# Mutating a minibinder against an Arcobacter sigma-70 domain protein

The target is an RNA polymerase sigma factor 70 region 4 type 2 domain-containing protein from Arcobacter sp. FWKO B, possibly just one domain of it.

Target sequence: MAVLDITGAVASNIKILQGELKNEKELIEVLKKRLTKKEFKVFVAMEEGIDESKIADMVKMDEDGVAETYQTVIKKLNQEKLKQELTL

Starting 76-residue minibinder: PSIAELEAEVAELPKHVSDKQGAEIHRRYVEMKPGQIAAAEAAGDTKKAARLRRMLRRAVENRIEQLRYLLRKLLQ

Co-folded model of the target and the binder:
Amino acid sequence: MAVLDITGAVASNIKILQGELKNEKELIEVLKKRLTKKEFKVFVAMEEGIDESKIADMVKMDEDGVAETYQTVIKKLNQEKLKQELTL
Amino acid sequence: PSIAELEAEVAELPKHVSDKQGAEIHRRYVEMKPGQIAAAEAAGDTKKAARLRRMLRRAVENRIEQLRYLLRKLLQ
Repeated sequence: MAVLDITGAVASNIKILQGELKNEKELIEVLKKRLTKKEFKVFVAMEEGIDESKIADMVKMDEDGVAETYQTVIKKLNQEKLKQELTL
Repeated sequence: PSIAELEAEVAELPKHVSDKQGAEIHRRYVEMKPGQIAAAEAAGDTKKAARLRRMLRRAVENRIEQLRYLLRKLLQ
């Protein structure tokens, strides 16, 4: 069920990359290392288009918490250290 | 600017830079979003449709920033 294009999800939320993104497997490994378990789940579910109410149930948050977590992930993706780890 | 206007800018910028990986990634992402938005609108889920539109806009805006960066780097 790999409907989500994780490479696309990552690239679409980063303003400036200074190199090519790593392959999908390596990207997932970096994301799981640098994001909390809930942050990773929220990011993936939001990018898959899953309803925020359903995501909230999945991660045991309210919808405001899901939205905040998603924005936190986007902020982390734009930090230079994480961007360097995501690229070749 | 509208999403259509932003996509026109995306299409114009590649004439001066090469970024094959980024172009393919962007193409796949932006091709999926209109269908998802249309489905949410058809279901009457205006909140989801608005979220998906914001995600699409962000993707296009970020693509423009990336292409501008590559152009600046080329011209330095």

One side of the site runs from target Asp5 to Leu21, with small helical residues such as Gly8 and Ser12 followed by a loop that offers backbone hydrogen bonds. The other side is acidic, with target Glu47, Asp51, Glu52 and Glu63. The binder meets both mainly through helices 2 and 3.

All structures and binding outcomes here are computed, not measured. Each variant is built on, and compared with, the incumbent, meaning the best design so far.

## Asp45→Lys

Binder Asp45 sits in a loop, close to the like charge of target Asp51. Were the binder to take on Asp45→Lys, the predicted result would be improved binding.

The lysine rests against target Asp51 and forms a salt bridge, so the gain probably comes from turning repulsion into attraction. This variant becomes the incumbent.

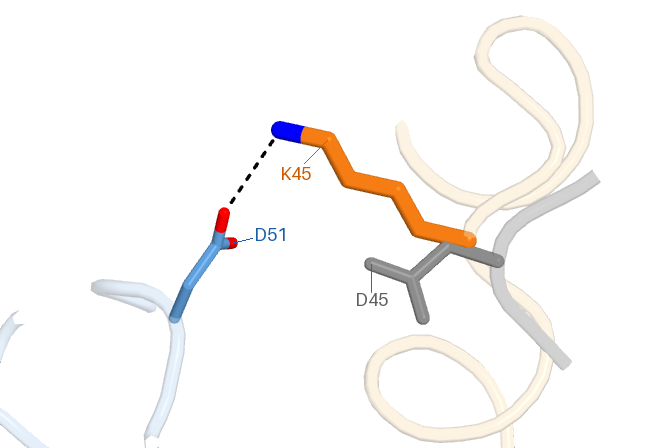
Asp45→Lys beside target Asp51, with the old side chain gray, the new one orange and the target residue blue. Here and below, any dashes link polar atoms that lie close in one sampled model; the text counts only contacts that most of the models share.

## Tyr29→Phe and Lys33→Arg

On binder helix 2, Tyr29 lies against target Gly8 and Ser12 and hydrogen-bonds to Glu47, which binder Lys33 only grazes. The double variant's predicted affinity seems about the same as the incumbent's, so neither mutation is kept.

The phenylalanine covers target Gly8, Ala9 and Ser12 but loses the hydrogen bond, while the arginine engages both the charge and backbone of Glu47. A loss and a gain may be cancelling.

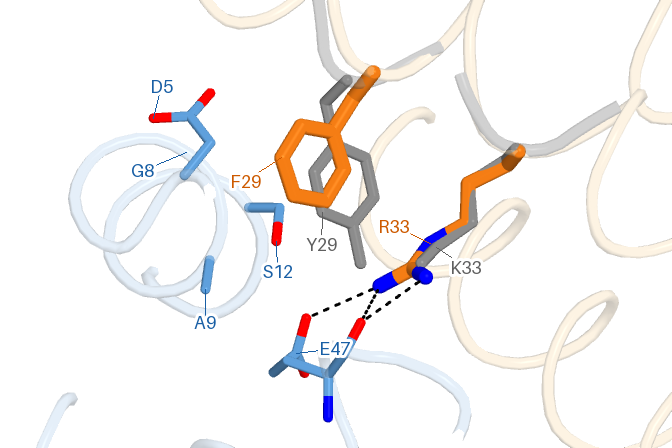
Tyr29→Phe and Lys33→Arg with target Gly8, Ala9, Ser12 and Glu47.

## Asn62→Trp

Asn62, on binder helix 3, hydrogen-bonds to the backbone of target Ser12 and nestles against Ile14 and Lys15. If tryptophan is introduced, binding is predicted to weaken sharply, and the incumbent stays.

The indole contacts target Ala11 and Ser12 instead, bonding to the Ala11 backbone, while binder Tyr29 and Ala59 lose touch with that serine. The ring is probably too bulky for this close approach.

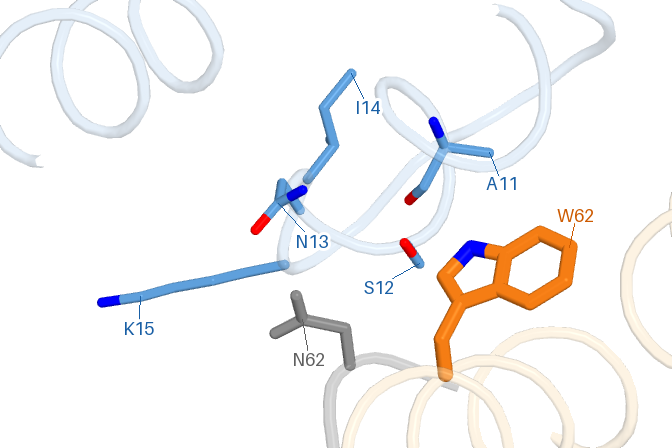
Asn62→Trp with target Ala11 through Lys15.

## Ala59→Ser

Binder Ala59, on helix 3, sits against target Ser12. For Ala59→Ser, the model expects binding to hold, so alanine remains.

The new serine keeps that contact and adds a hydrogen bond to target Ser12. The bond may only repay the cost of stripping water from the hydroxyl.

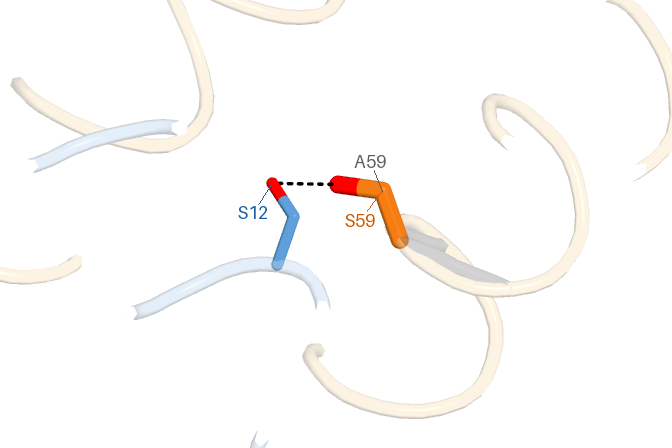
Ala59→Ser beside target Ser12.

## Arg28→Pro

Arg28, on binder helix 2, forms a salt bridge with target Asp5. Were it to become proline, the expected result would be a loss of binding, so arginine stays.

Proline hardly reaches target Asp5, and binder Gln21 lets go of target Glu20 and Leu21, although other contacts appear nearby. Beyond removing the charge, proline lacks a backbone NH and may distort the helix.

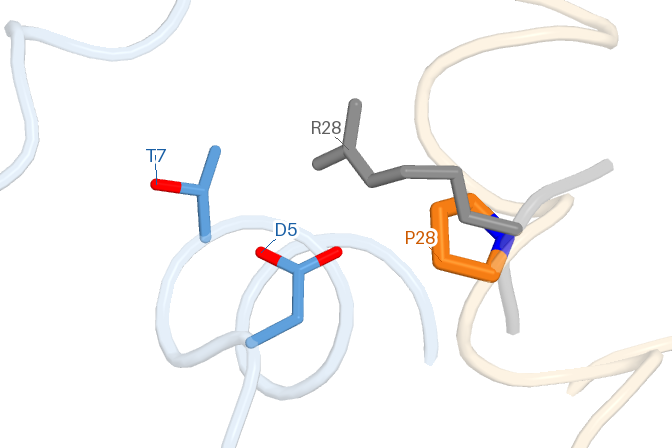
Arg28→Pro with target Asp5 and Thr7.

## Tyr29→Trp

Binder Tyr29 puts its ring on target Gly8 and Ser12 and hydrogen-bonds to Glu47. The tryptophan variant's modelled affinity appears lower than the incumbent's, and it is set aside.

The larger ring covers target Gly8, Ala9 and Ser12 without bonding to Glu47, and binder Lys47 loses its salt bridges to target Glu52 and Glu63. Extra ring surface apparently cannot replace those polar contacts.

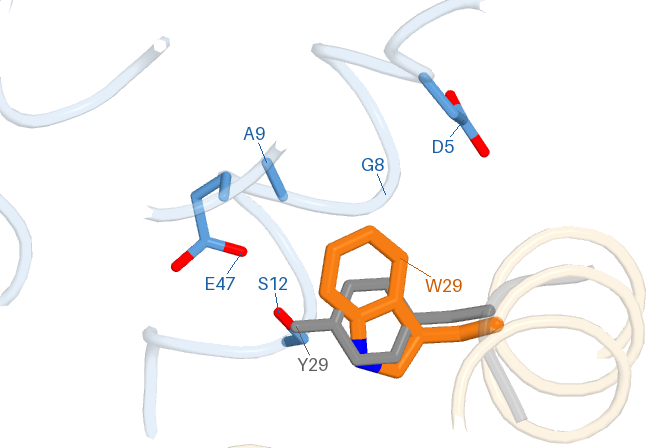
Tyr29→Trp with target Gly8, Ala9, Ser12 and Glu47.

## Tyr29→Phe and Ala59→Arg

Binder Tyr29 and Ala59 both touch target Ser12, from different helices. If phenylalanine and arginine go in together, predicted binding becomes much weaker, and the pair is dropped.

The arginine pairs with target Glu47, but the binder shifts. The phenylalanine has no lasting contact, and binder Gln21 leaves target Glu20 and Leu21. Crowding at position 59 is a plausible cause, though the arginine is never tested alone.

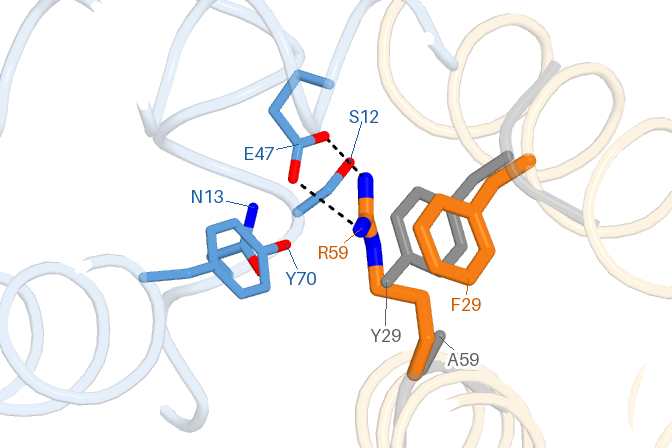
Ala59→Arg and Tyr29→Phe near target Ser12, Asn13, Glu47 and Tyr70, with the old binder laid onto the new pose.

## Lys47→Tyr and Asn62→Gln

On binder helix 3, Lys47 pairs with target Glu52 and Glu63, while Asn62 holds the target's Ser12 backbone, Ile14 and Lys15. For these mutations together, the model expects binding to fall steeply. Neither is kept.

The tyrosine trades the salt bridges for a hydrogen bond to target Glu52, and the glutamine merely leans on Ser12. Lost charge pairing, a lost backbone bond or both could be responsible.

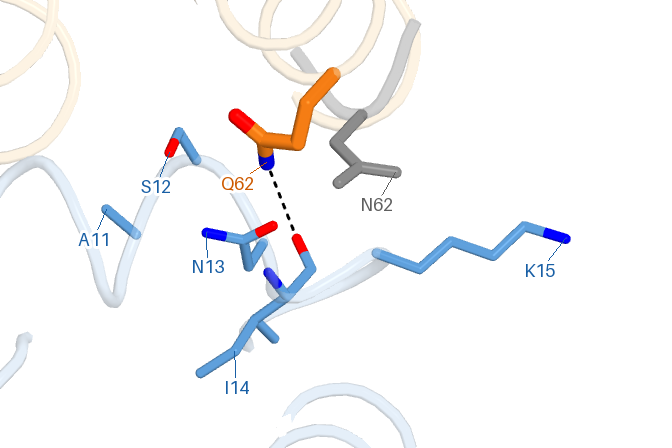
Asn62→Gln with target Ala11 through Lys15.

## Arg51→Met

Binder Arg51, on helix 3, hydrogen-bonds to the backbones of target Met46 and Ile50 and lies along Met46 and Glu52. Were methionine to replace it, the predicted result would be weaker binding, so the incumbent stands.

Methionine retains only the packing against target Met46. Its side chain cannot donate hydrogen bonds or complement the nearby acids, which likely explains the loss.

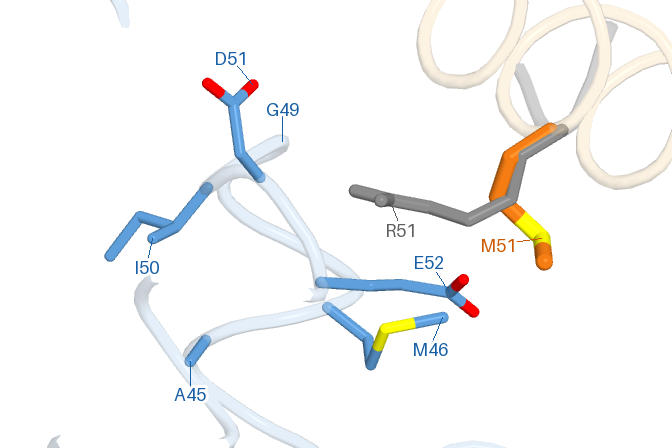
Arg51→Met with target Met46, Ile50, Asp51 and Glu52.

## Lys33→Arg

Binder Lys33, which just brushes target Glu47, now changes alone. This variant's computed affinity comes out higher, making it the new incumbent.

The arginine forms a salt bridge with target Glu47 and bonds to its backbone, and binder Gln36 gains a bond to the backbone of target Glu48. The broad guanidinium group seems suited to serving charge and backbone together. By comparison, Tyr29→Phe probably masked this benefit earlier.

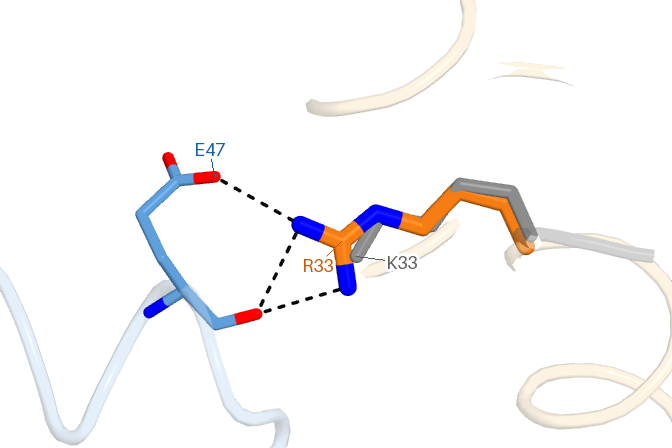
Lys33→Arg beside target Glu47.

## Gln66→Thr

Gln66, on binder helix 3, touches target Ile16 and Leu17 and bonds to the Leu17 backbone. If threonine is introduced, binding is expected to stay about the same, so glutamine remains.

Threonine bonds to the backbones of target Lys15 and Leu17 but gives up the packing, which looks like an even trade.

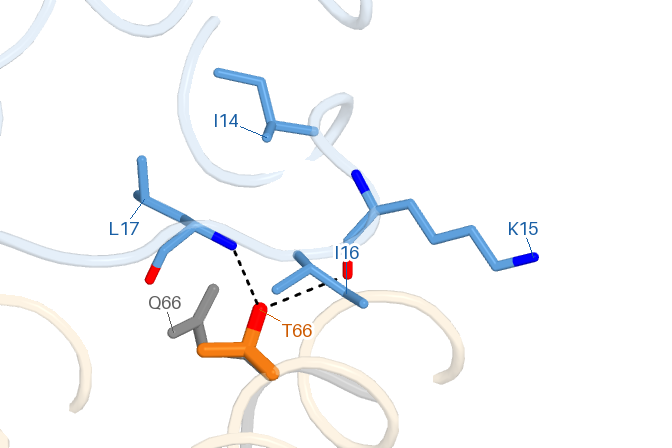
Gln66→Thr with target Ile14 through Leu17.

## Gln21→Leu

Binder Gln21, on helix 2, rests on target Glu20 and bonds to the backbone of target Leu21. For Gln21→Leu, the model expects a large fall in binding, and the mutation is discarded.

The new leucine settles against target Ala11 and Leu17 instead, while binder Gln66 moves its backbone bonding from target Leu17 to Ala11 and Ile14. A branched hydrophobic residue here may change how the whole target loop is held.

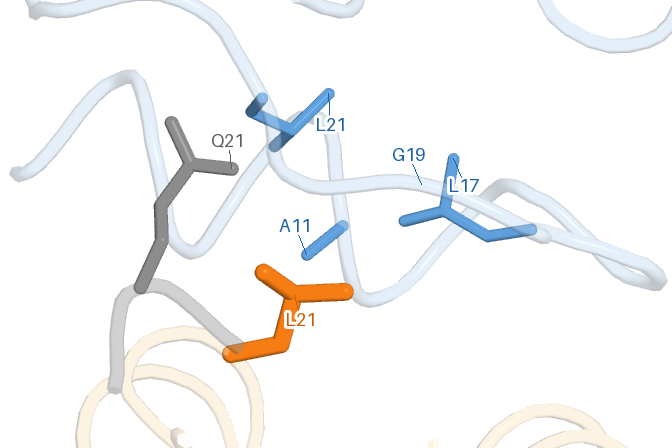
Gln21→Leu near target Ala11, Leu17, Gly19 and Leu21, with the old binder laid onto the new pose.

## Glu65→Leu

Glu65, on binder helix 3, only skims target Lys15 and Ile16. Were it to become leucine, predicted binding would be essentially unchanged, so it is left alone.

Leucine does lie against target Lys15, but this contact may be too peripheral to matter.

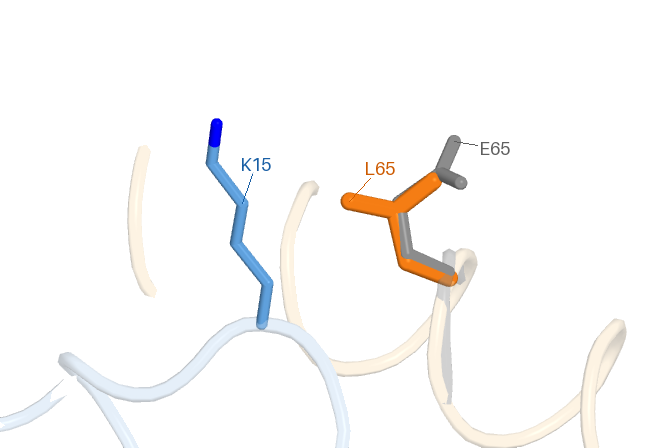
Glu65→Leu beside target Lys15.

## Pro14→Glu and Gln21→Arg

Pro14, on binder helix 1, makes no consistent target contact, while binder Gln21 meets target Glu20 and the Leu21 backbone. The double variant's predicted affinity appears far higher than the incumbent's, and both mutations are carried forward.

The arginine keeps the backbone bond and adds a salt bridge to target Glu20. Binder Glu14 stays off the interface, but replacing proline could steady its helix. Either mutation, or both, may supply the gain.

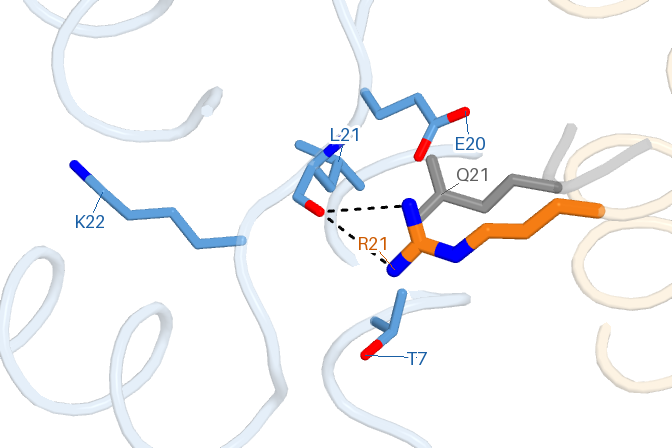
Gln21→Arg with target Thr7, Glu20, Leu21 and Lys22.

## Thr46→His

Binder Thr46, on helix 3, has no regular partner on the target. If histidine is introduced, modelled binding stays about level, and threonine is retained.

Histidine finds no partner either, which fits a position outside the interface.

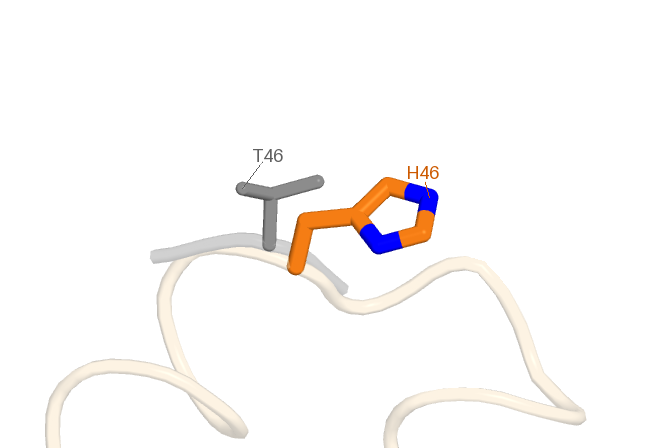
Thr46→His, with no target residue near enough to draw.

## Arg21→Met

Binder Arg21 pairs with target Glu20 and bonds to the backbone of target Leu21. For Arg21→Met, the model expects binding to hold, so arginine stays.

Methionine loses both polar interactions yet still lies against target Glu20. That cautions against crediting the earlier gain to the salt bridge alone. Glutamine, arginine and methionine all reach Glu20 whereas leucine does not, so reach and flexibility may matter more than charge.

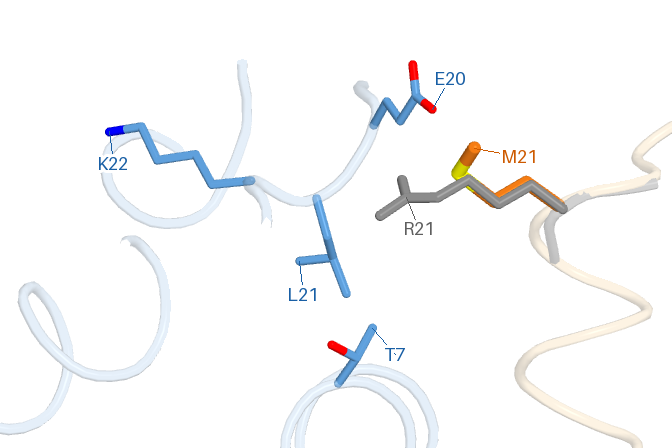
Arg21→Met with target Thr7, Glu20, Leu21 and Lys22.

## Tyr29→Thr and Ala59→His

Binder Tyr29 now spans target Gly8, Ala9, Ser12 and Glu47, and binder Ala59 adjoins the same serine. Were both mutations made, the expected result would be a loss of binding. The incumbent is kept.

Threonine scarcely reaches target Ser12, while histidine touches it and adds a hydrogen bond. Losing the tyrosine's contacts is a likely cost, but bulk at position 59 could contribute.

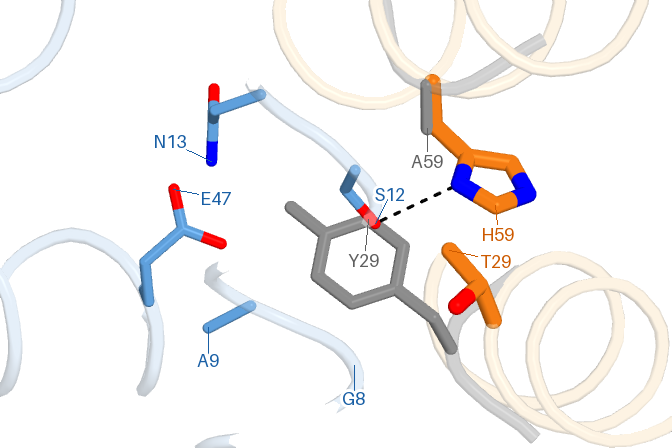
Tyr29→Thr and Ala59→His with target Gly8, Ala9, Ser12, Asn13 and Glu47.

## Ile25→His and Arg51→Met

Ile25, on binder helix 2, touches target Thr7, while binder Arg51 bonds to the target's Met46 and Ile50 backbones and pairs with Glu52. This variant's computed affinity seems to match the incumbent's, so it is not adopted.

Histidine contacts target Asp5, Thr7 and Gly8, hydrogen-bonding to Asp5, while methionine again keeps only Met46. Since Arg51→Met alone weakens predicted binding in an earlier incumbent, the histidine may be compensating.

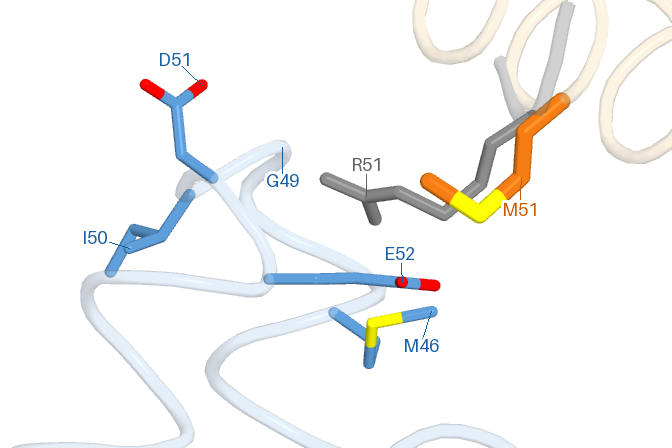
Arg51→Met with target Met46 and Gly49 through Glu52.

## The best design and what the target favors

The best design carries Pro14→Glu, Gln21→Arg, Lys33→Arg and Asp45→Lys. It is predicted to bind far better than the start, with a confidently modelled interface.

Final sequence: PSIAELEAEVAELEKHVSDKRGAEIHRRYVEMRPGQIAAAEAAGKTKKAARLRRMLRRAVENRIEQLRYLLRKLLQ

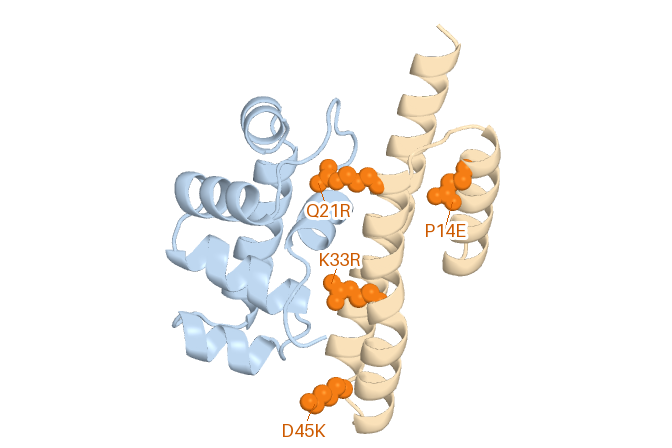
The final complex, with the target pale blue, the binder pale orange and side chains that differ from the start as orange spheres.

The predictions favor positive side chains facing the target's acids, especially ones that also bond to backbone. The clearest cases are binder Lys45 at target Asp51, binder Arg33 at target Glu47, and binder Arg51 at target Met46, Ile50 and Glu52. Binder Arg28, Lys47 and Lys48 extend that pattern.

Around target Ser12, fit appears to dominate. The models prefer binder Tyr29 for its ring and hydroxyl, a small residue such as alanine or serine at 59, and the compact, backbone-bonding Asn62. Along the target loop, they accept glutamine or threonine at binder position 66 and favor a long, flexible residue at 21, with arginine and methionine comparable alongside binder Glu14.

They disfavor an acid at binder position 45, proline at 28, leucine at 21, and tryptophan at 29 or 62. Large residues at 59 also look risky, although that evidence comes only from paired mutations.